# Refining a minibinder against a PIN-family protein

The target was a putative PIN-family toxin component of a toxin-antitoxin system from the Terrabacteria group.

Target sequence: MRVVVDTNVWISGLIVRESPPGLIVSAVRQRRIEVVGSWQLATELAAVLPRPKLRCYEISAEDIRELLVLVGCDLPDVDVDVELHDPRDAPVVAAAIAGRAEAIVTGDRDLLEDEELRAWLTARGMEVISPAELLKQLSV

Starting 80-residue minibinder: EIKFIIDGLDASYRYIRDAGDGYMVIEYTFKDKEGREYTLDVFIPKEYSEEDIKMSLEITTMLILVHKVSPDEKLTIVIQ

Computed backbone of the complex, before any changes:
Amino acid sequence: MRVVVDTNVWISGLIVRESPPGLIVSAVRQRRIEVVGSWQLATELAAVLPRPKLRCYEISAEDIRELLVLVGCDLPDVDVDVELHDPRDAPVVAAAIAGRAEAIVTGDRDLLEDEELRAWLTARGMEVISPAELLKQLSV
Amino acid sequence: EIKFIIDGLDASYRYIRDAGDGYMVIEYTFKDKEGREYTLDVFIPKEYSEEDIKMSLEITTMLILVHKVSPDEKLTIVIQ
Repeated sequence: MRVVVDTNVWISGLIVRESPPGLIVSAVRQRRIEVVGSWQLATELAAVLPRPKLRCYEISAEDIRELLVLVGCDLPDVDVDVELHDPRDAPVVAAAIAGRAEAIVTGDRDLLEDEELRAWLTARGMEVISPAELLKQLSV
Repeated sequence: EIKFIIDGLDASYRYIRDAGDGYMVIEYTFKDKEGREYTLDVFIPKEYSEEDIKMSLEITTMLILVHKVSPDEKLTIVIQ
């Protein structure tokens, strides 16, 4: 299954290993999930990880490097003509389209409950699902 | 100009200017293991300590090297 993973899911997964995001990180490491990324998502991840409030979790340099490899595909630019309610969602939507992802994985309720965006993505064969929902699909 | 070592690589940064909205611009320079020199502008929150700046630059360096970004490419990075 090919998925784009929202930045906060990656961060939560590195912090709370037994959570649904943490189990997704484990599933990716086991190659049960194929990750679609982009330069935009990789730079977003690189910009967020240095935040001082994350330092107490002591995320290792090895985990960070591994994640930057997983997220940073060098994909061609794709013109995405989508009017988004929140322009901060553009990188995950663009990556999903460019990489032909089957789903966007996010814990953001605004994304999960955006019926207009979800309908637009469904018409293109893509879902917006939570980490817990992704794990349910994998357990089949 | 502050000189330091990132993962065995020679690196330095210097303050350039205030960028507004709580950001400053620094110029970051490092050399990879093949001696190629990279220079880029980095927008960093002004409240970041030297330790925070170095962590941001370490992660930025990982990003550049993992994706084999060319030293000739003019790159601007915004830290959040």

The binder met the target mainly through its first helix. Along it, Met55, Ser56, Ile59, Met62, Leu63, Val66 and His67 covered a largely nonpolar target surface running from Pro50 to Trp39. The binder's Asp7 and Asp52 formed salt bridges with target Arg65 and Arg55, respectively, and its terminal Gln80 made a backbone hydrogen bond with target Ala47.

All structures here were modelled, and every binding outcome is a prediction drawn from them, not a measurement. At each step, a script made one or two swaps in the incumbent, the best design so far.

## Step 1: M55Y

Met55, on the binder's helix, rested against target Pro50. Swapping it for tyrosine was predicted to boost binding, and this design became the incumbent. Tyr55 kept the proline contact and also reached target Arg55. An aromatic ring offers a broad face to both proline and arginine, which probably explains the gain.

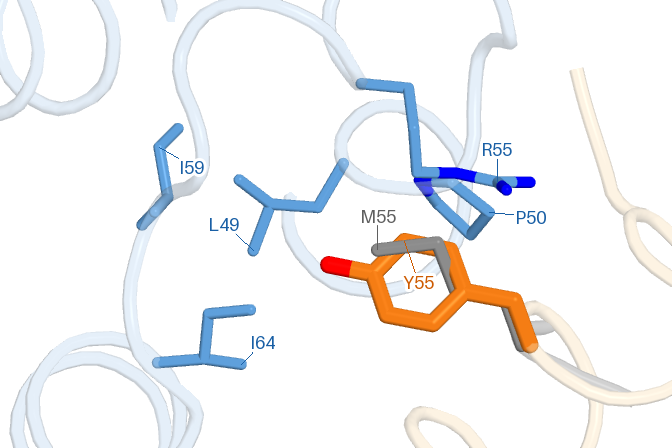
M55Y near target Pro50 and Arg55, with the old side chain in gray, the new one in orange and target residues in blue. Each close-up shows one of several predicted models, with close polar atoms joined by dashes; the text counts only contacts that most of the models share.

## Step 2: Y55F and V66M

The binder's Tyr55 touched target Pro50 and Arg55, while Val66, farther along the helix, touched target Arg65 and Val69. With phenylalanine and methionine in their places, predicted binding was much weaker, so the incumbent stayed. Phe55 traded Arg55 for target Ile64, Met66 traded Arg65 for target Leu68, and three neighboring helix residues each lost a contact. The helix may have settled less snugly, through either swap or both.

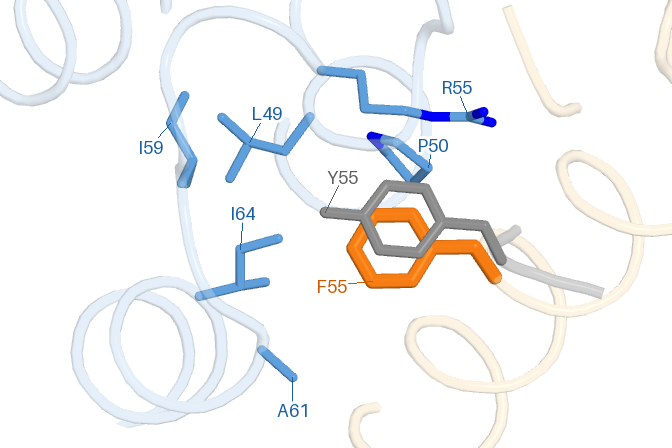
Y55F among target Pro50, Arg55 and Ile64.

## Step 3: V66Y and I79F

This step put aromatics at binder Val66, beside target Arg65 and Val69, and at Ile79, a strand residue that grazed target Ala46 and Ala47. The pair ranked lower and was dropped. Tyr66 kept valine's partners and Phe79 engaged target Ala47 and Pro50, but binder Met62 and Leu63 lost contacts. Added bulk may have propped the helix away from the surface.

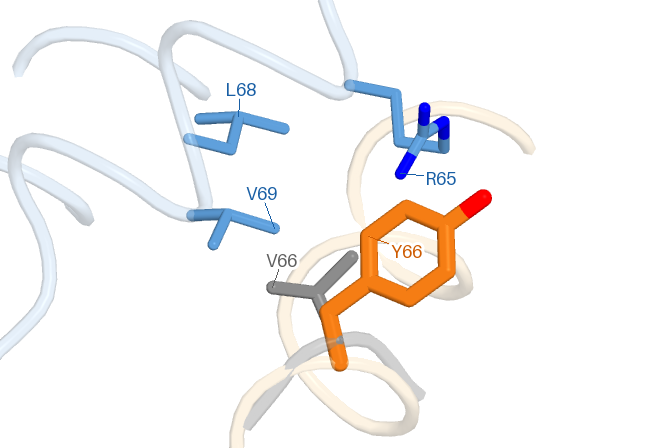
V66Y beside target Arg65, Leu68 and Val69.

## Step 4: E51L and V78I

Glu51, on the binder's helix, formed a salt bridge with target Arg55 in the incumbent, and strand residue Val78 brushed target Ala47. Swapping in leucine and isoleucine left predicted binding about the same, and neither was kept. Both new residues made only glancing contact. The salt bridge seemed dispensable, perhaps because binder Asp52 could pair with the same arginine.

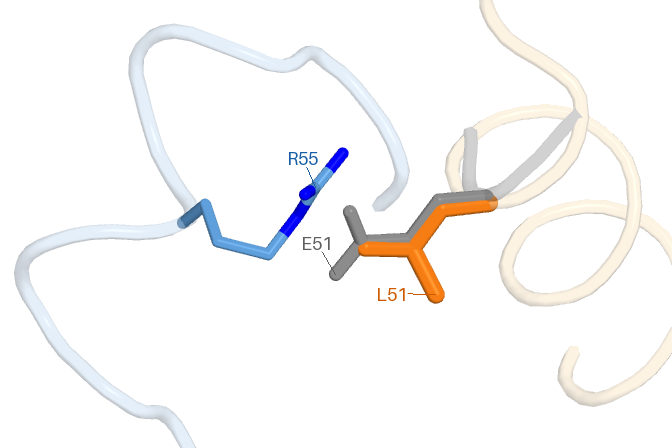
E51L near target Arg55.

## Step 5: Y55L and I59E

The binder's Ile59 sat mid-helix among target Ala46, Leu49, Pro50 and Ile64. It became glutamate, while Tyr55, next to target Pro50 and Arg55, became leucine. The result was a far poorer predicted binder and was discarded. No reliable bound arrangement emerged, so there were no contacts to inspect. Burying a charge among nonpolar groups is costly, which makes Glu59 a plausible culprit, although the aromatic ring at 55 was lost too.

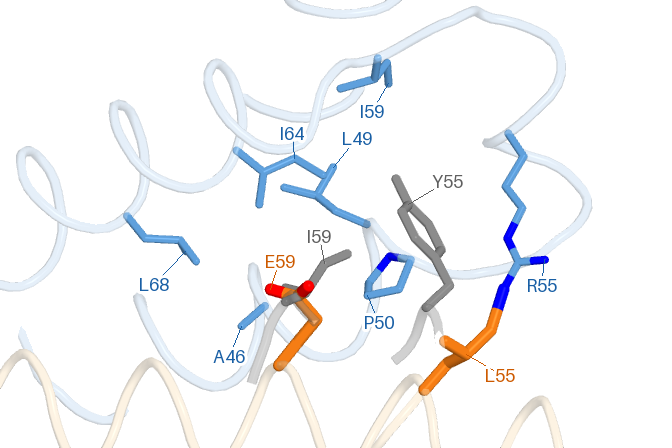
I59E and Y55L with target Ala46, Leu49, Pro50, Arg55 and Ile64.

## Step 6: M62I and H67N

Binder Met62 lay against target Ala61, Ile64 and Arg65. His67 touched target Trp39 and Gly72 and hydrogen-bonded to the backbone of target Leu68 and Gly72. Isoleucine and asparagine at these helix positions ranked about level with the incumbent, which remained in place. Ile62 touched Arg65 and Leu68, Asn67 retained only Trp39, and binder Val66 gained Leu68. Either the histidine's hydrogen bonds were worth little or the new packing offset their loss.

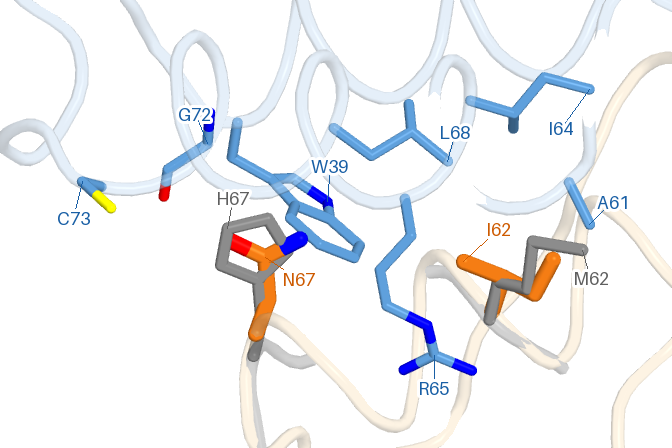
H67N and M62I with target Trp39, Ala61, Ile64, Arg65, Leu68 and Gly72.

## Step 7: S56V and L63Q

Leu63, on the binder's helix, filled a patch formed by target Trp39, Ala42, Thr43, Ala46 and Leu68, and Ser56 touched target Pro50. Making them glutamine and valine, respectively, was predicted to weaken binding, and the design was set aside. Val56 still met the proline. Gln63 hydrogen-bonded to Thr43 but lost Ala42 and Leu68, suggesting that one polar bond did not repay the missing nonpolar contact.

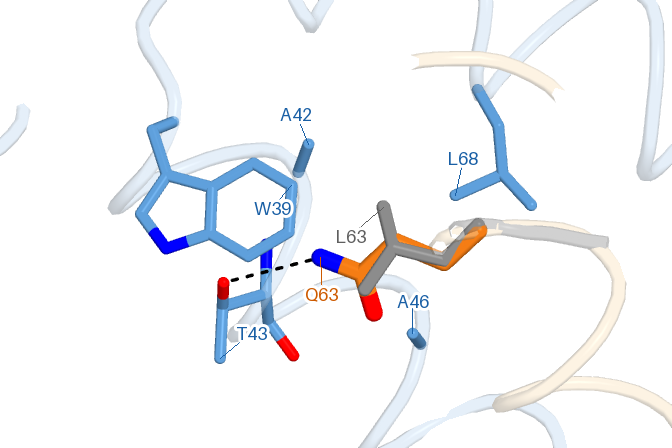
L63Q among target Trp39, Ala42, Thr43, Ala46 and Leu68.

## Step 8: L63M and L75A

Here binder Leu63, in the same patch, became methionine, and loop residue Leu75, which touched target Trp39, became alanine. This variant ranked lower and went no further. Met63 reached all five of leucine's partners, whereas Ala75 fell out of contact, and Gln80 lost its backbone bond with target Ala47. Thinner coverage of Trp39 or methionine's greater flexibility could have contributed.

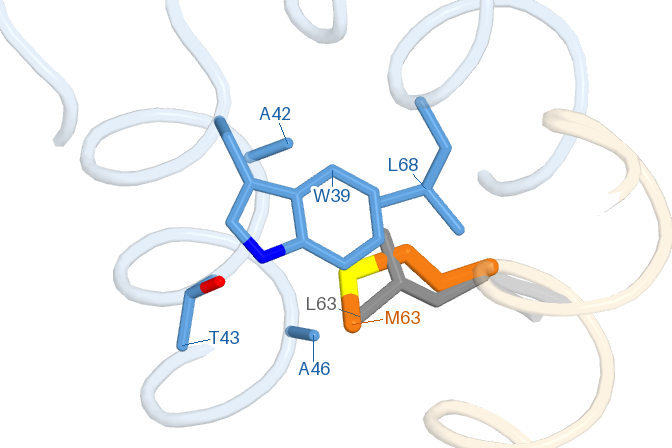
L63M against target Trp39, Ala42, Thr43, Ala46 and Leu68.

## Step 9: V66M

Binder Val66, adjoining target Arg65 and Val69, was now changed to methionine alone. Predicted binding was weaker, and valine stayed. Met66 exchanged Val69 for target Leu68, while binder Met62 lost target Ala61 and Ile64. Both larger residues tried at 66 coincided with that same loss, suggesting limited room. The drop was smaller than in step 2, so Y55F probably carried a cost of its own there.

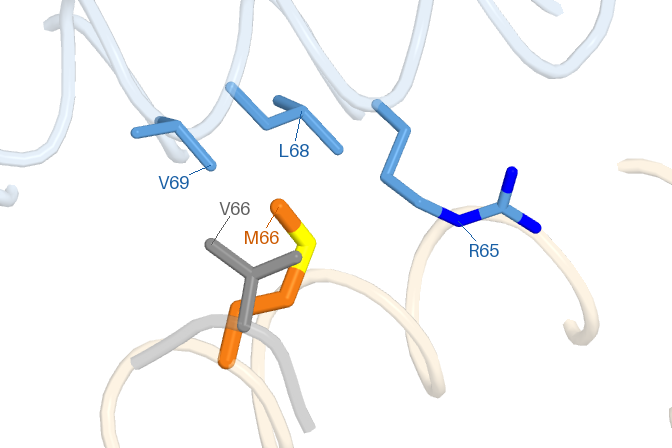
V66M near target Arg65, Leu68 and Val69.

## Step 10: E51Q and Q80K

Binder Glu51, paired with target Arg55, became glutamine. Terminal Gln80, hydrogen-bonded to target Ala47 and Arg51, became lysine. The predicted effect on binding was negligible, and the incumbent stood. Gln51 only skimmed its arginine, while Lys80 kept the Ala47 bond and made a backbone hydrogen bond to Arg51. Bonds made through the backbone can survive a side-chain swap, which may explain this tolerance.

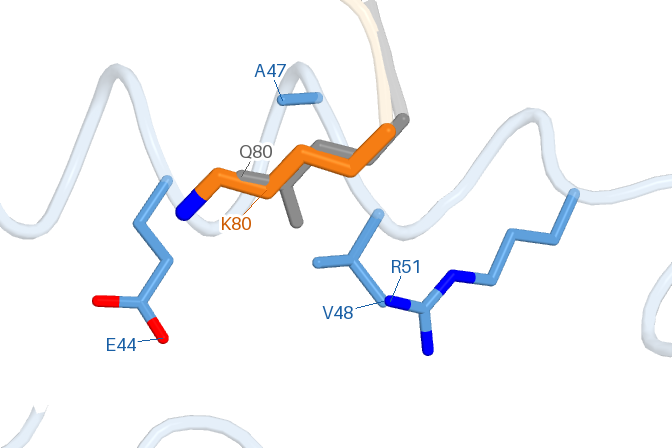
Q80K beside target Ala47, Val48 and Arg51.

## Step 11: L63A and V69L

The binder's Leu63, with its five target partners, was cut back to alanine, and its loop residue Val69, on target Trp39, grew to leucine. Together they were predicted to diminish binding sharply and were rejected. Leu69 still touched Trp39, but Ala63 reached only target Leu68, and several contacts elsewhere disappeared. A hollow left in the middle of the interface was the likeliest cause.

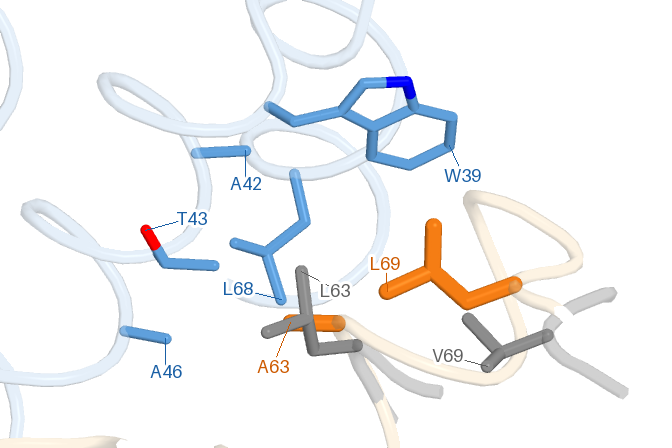
L63A and V69L with target Trp39, Ala42, Thr43, Ala46 and Leu68.

## Step 12: Y55M and I59T

Binder Tyr55, against target Pro50 and Arg55, reverted to methionine, and Ile59, in its nonpolar pocket, became threonine. The design ranked far lower and was abandoned. Met55 touched only Arg55, while Thr59 held target Ala46 and Pro50 but lost Leu49 and Ile64. Undoing step 1 presumably hurt, and the smaller, more polar threonine probably underfilled the pocket.

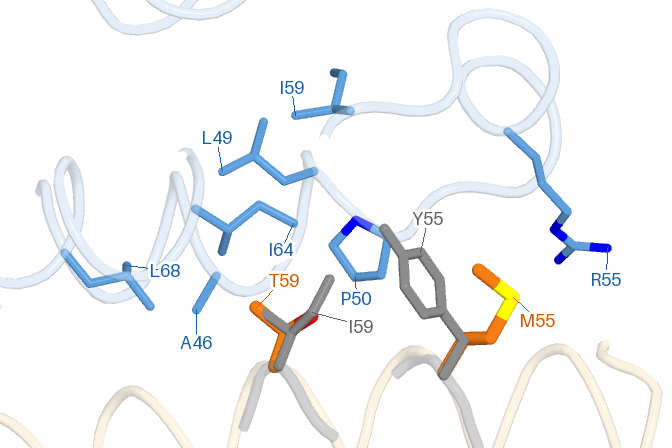
I59T and Y55M with target Ala46, Leu49, Pro50, Arg55 and Ile64.

## Step 13: D7E and L63I

In the incumbent, binder loop residue Asp7 made only marginal contact with target Arg65, while Leu63 occupied the patch beside target Trp39. Glutamate and isoleucine in their places gave much weaker predicted binding, so neither was retained. Yet Glu7 formed a salt bridge with Arg65, and Ile63 kept all five partners. Binder Met62 lost target Ile64, but the contacts hardly explain so large a drop. Isoleucine's branching near the backbone may have fitted poorly.

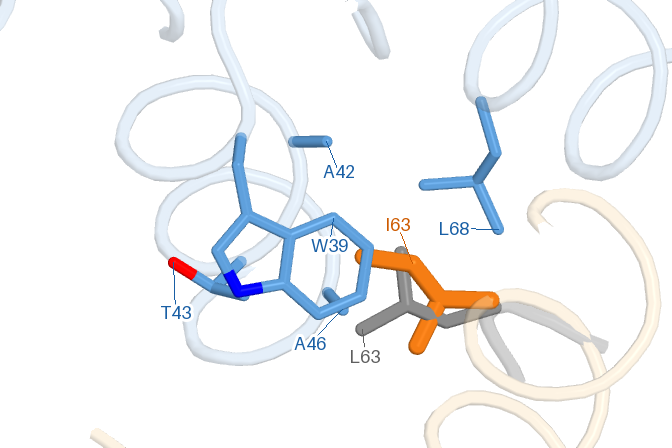
L63I among target Trp39, Ala42, Thr43, Ala46 and Leu68.

## Step 14: E51D and H67N

Binder Glu51, the partner of target Arg55, was shortened to aspartate. His67, which touched target Trp39 and bonded to the backbone of target Leu68 and Gly72, again became asparagine. This was a better predicted binder, and it became the incumbent. Asp51 scarcely reached Arg55, Asn67 touched only Trp39, and binder Val66 picked up Leu68. With polar bonds lost, the contacts give no clear reason for the gain. H67N had made no net difference alongside M62I, so neither swap can take sole credit.

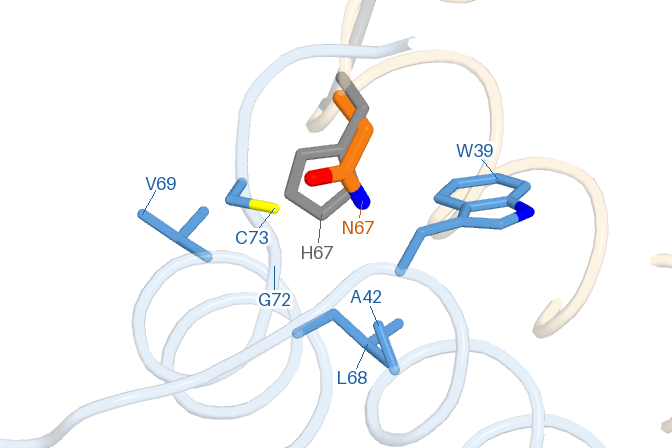
H67N near target Trp39, Leu68 and Gly72.

## Step 15: I59L and N67S

Binder Ile59, nestled among target Ala46, Leu49, Pro50 and Ile64, became leucine, and Asn67, on target Trp39, became serine. The pair was predicted to weaken binding greatly, leaving the incumbent unchanged. Ser67 still touched Trp39, but Leu59 lost Ala46. Leucine and isoleucine are equal in size, so the pocket may select for shape, though a cost from serine cannot be excluded.

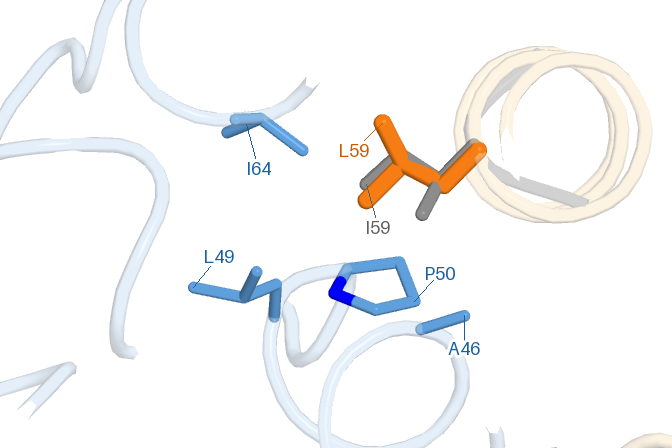
I59L among target Ala46, Leu49, Pro50 and Ile64.

## Step 16: L40N and I77F

Binder Leu40 and Ile77 sat on strands, and neither made lasting contact with the target. With asparagine at 40 and phenylalanine at 77, the design ranked higher and took over as incumbent. Asn40 remained out of contact, while Phe77 reached target Trp39. Extra aromatic contact with the tryptophan is the natural explanation, although the swaps were not tested separately.

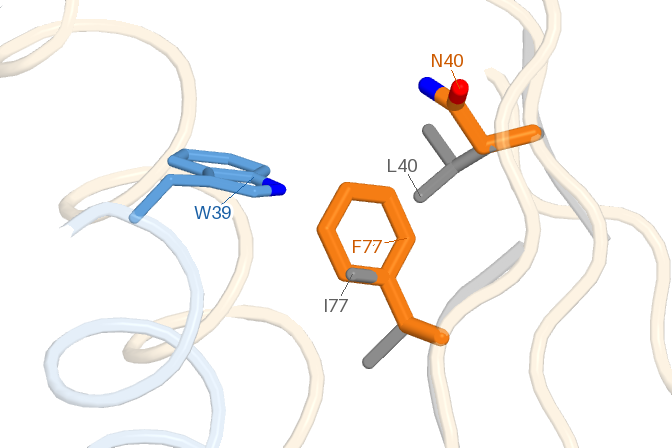
I77F and L40N, shown with target Trp39.

## Step 17: I59M and L63M

Binder Ile59 and Leu63, which together spanned the target surface from Pro50 to Trp39, both became methionine. Predicted binding was far weaker, and the original pair stayed. Met59 lost target Leu49, Met63 lost target Thr43, and binder Met62 shifted from target Ala61 and Ile64 to Leu68. New contacts from Asn67 did not compensate. Flexible, unbranched chains apparently matched these sites less well, despite being nonpolar.

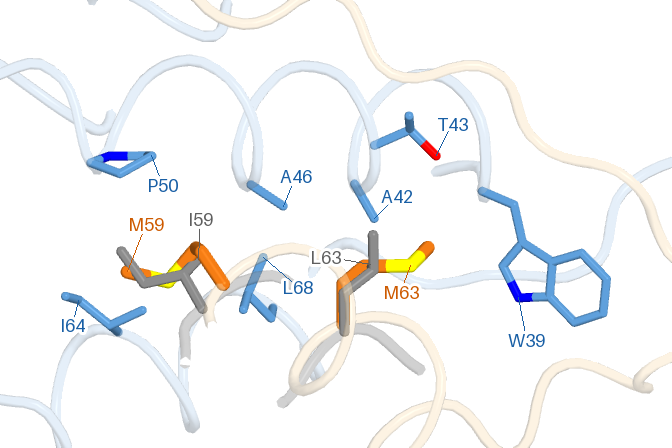
L63M and I59M with target Trp39, Thr43, Ala46, Pro50, Ile64 and Leu68.

## Step 18: E1G and Y55W

The binder's Glu1, which had no persistent target contact, became glycine, and Tyr55, on target Pro50 and Arg55, became tryptophan. The swaps were predicted to strengthen binding, and both were kept. Gly1 stayed clear of the target, while Trp55 retained both partners and added target Ala61 and Ile64. The larger ring system probably drove the gain by bridging the target's loop and adjacent helix, though E1G was not assessed alone.

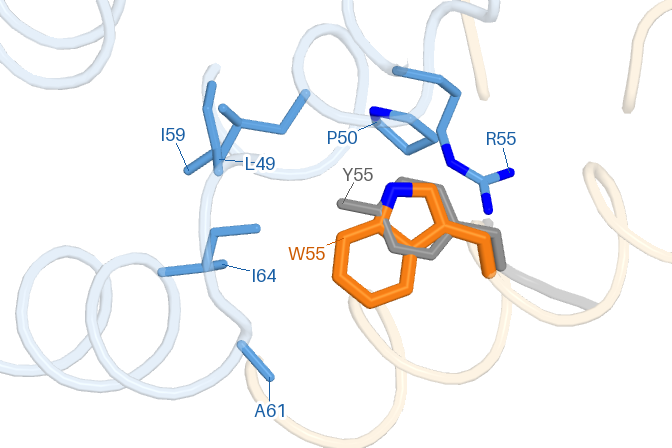
Y55W among target Pro50, Arg55, Ala61 and Ile64.

## The resulting design

The step 18 design was the best overall. It carried E1G, L40N, E51D, M55W, H67N and I77F, ranked far higher than the start, and had a confidently modelled interface.

Final sequence: GIKFIIDGLDASYRYIRDAGDGYMVIEYTFKDKEGREYTNDVFIPKEYSEDDIKWSLEITTMLILVNKVSPDEKLTFVIQ

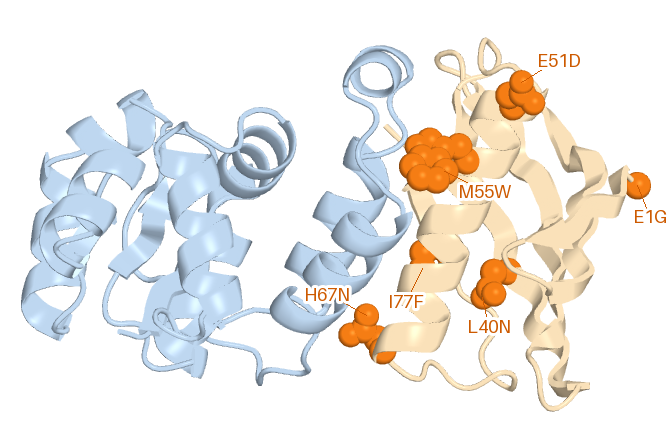
The final complex, with the target in pale blue, the binder in pale orange and side chains that differ from the start as orange spheres.

## What this target wants from a binder

The predictions favor a helix with a closely fitted nonpolar center: isoleucine at binder position 59, against target Ala46, Leu49, Pro50 and Ile64, and leucine at 63, between target Trp39 and Leu68. Every design that altered either ranked lower, even with similar side chains, although each also carried a second swap.

Around that center, they favor tryptophan, or failing that tyrosine, at binder position 55 to cover target Pro50 and Arg55. Compact valine suited 66, methionine at 62 covered target Ala61, Ile64 and Arg65, and the best designs surrounded target Trp39 with Asn67, Val69 and Phe77.

At the rim, the final model retained salt bridges from binder Asp7 and Asp52 and the backbone bond from Gln80, while position 51 accepted varied side chains. The predictions argue against polar, smaller or differently shaped residues at 59 and 63, against extra bulk at 66, and against giving up nonpolar fit for an added hydrogen bond or salt bridge.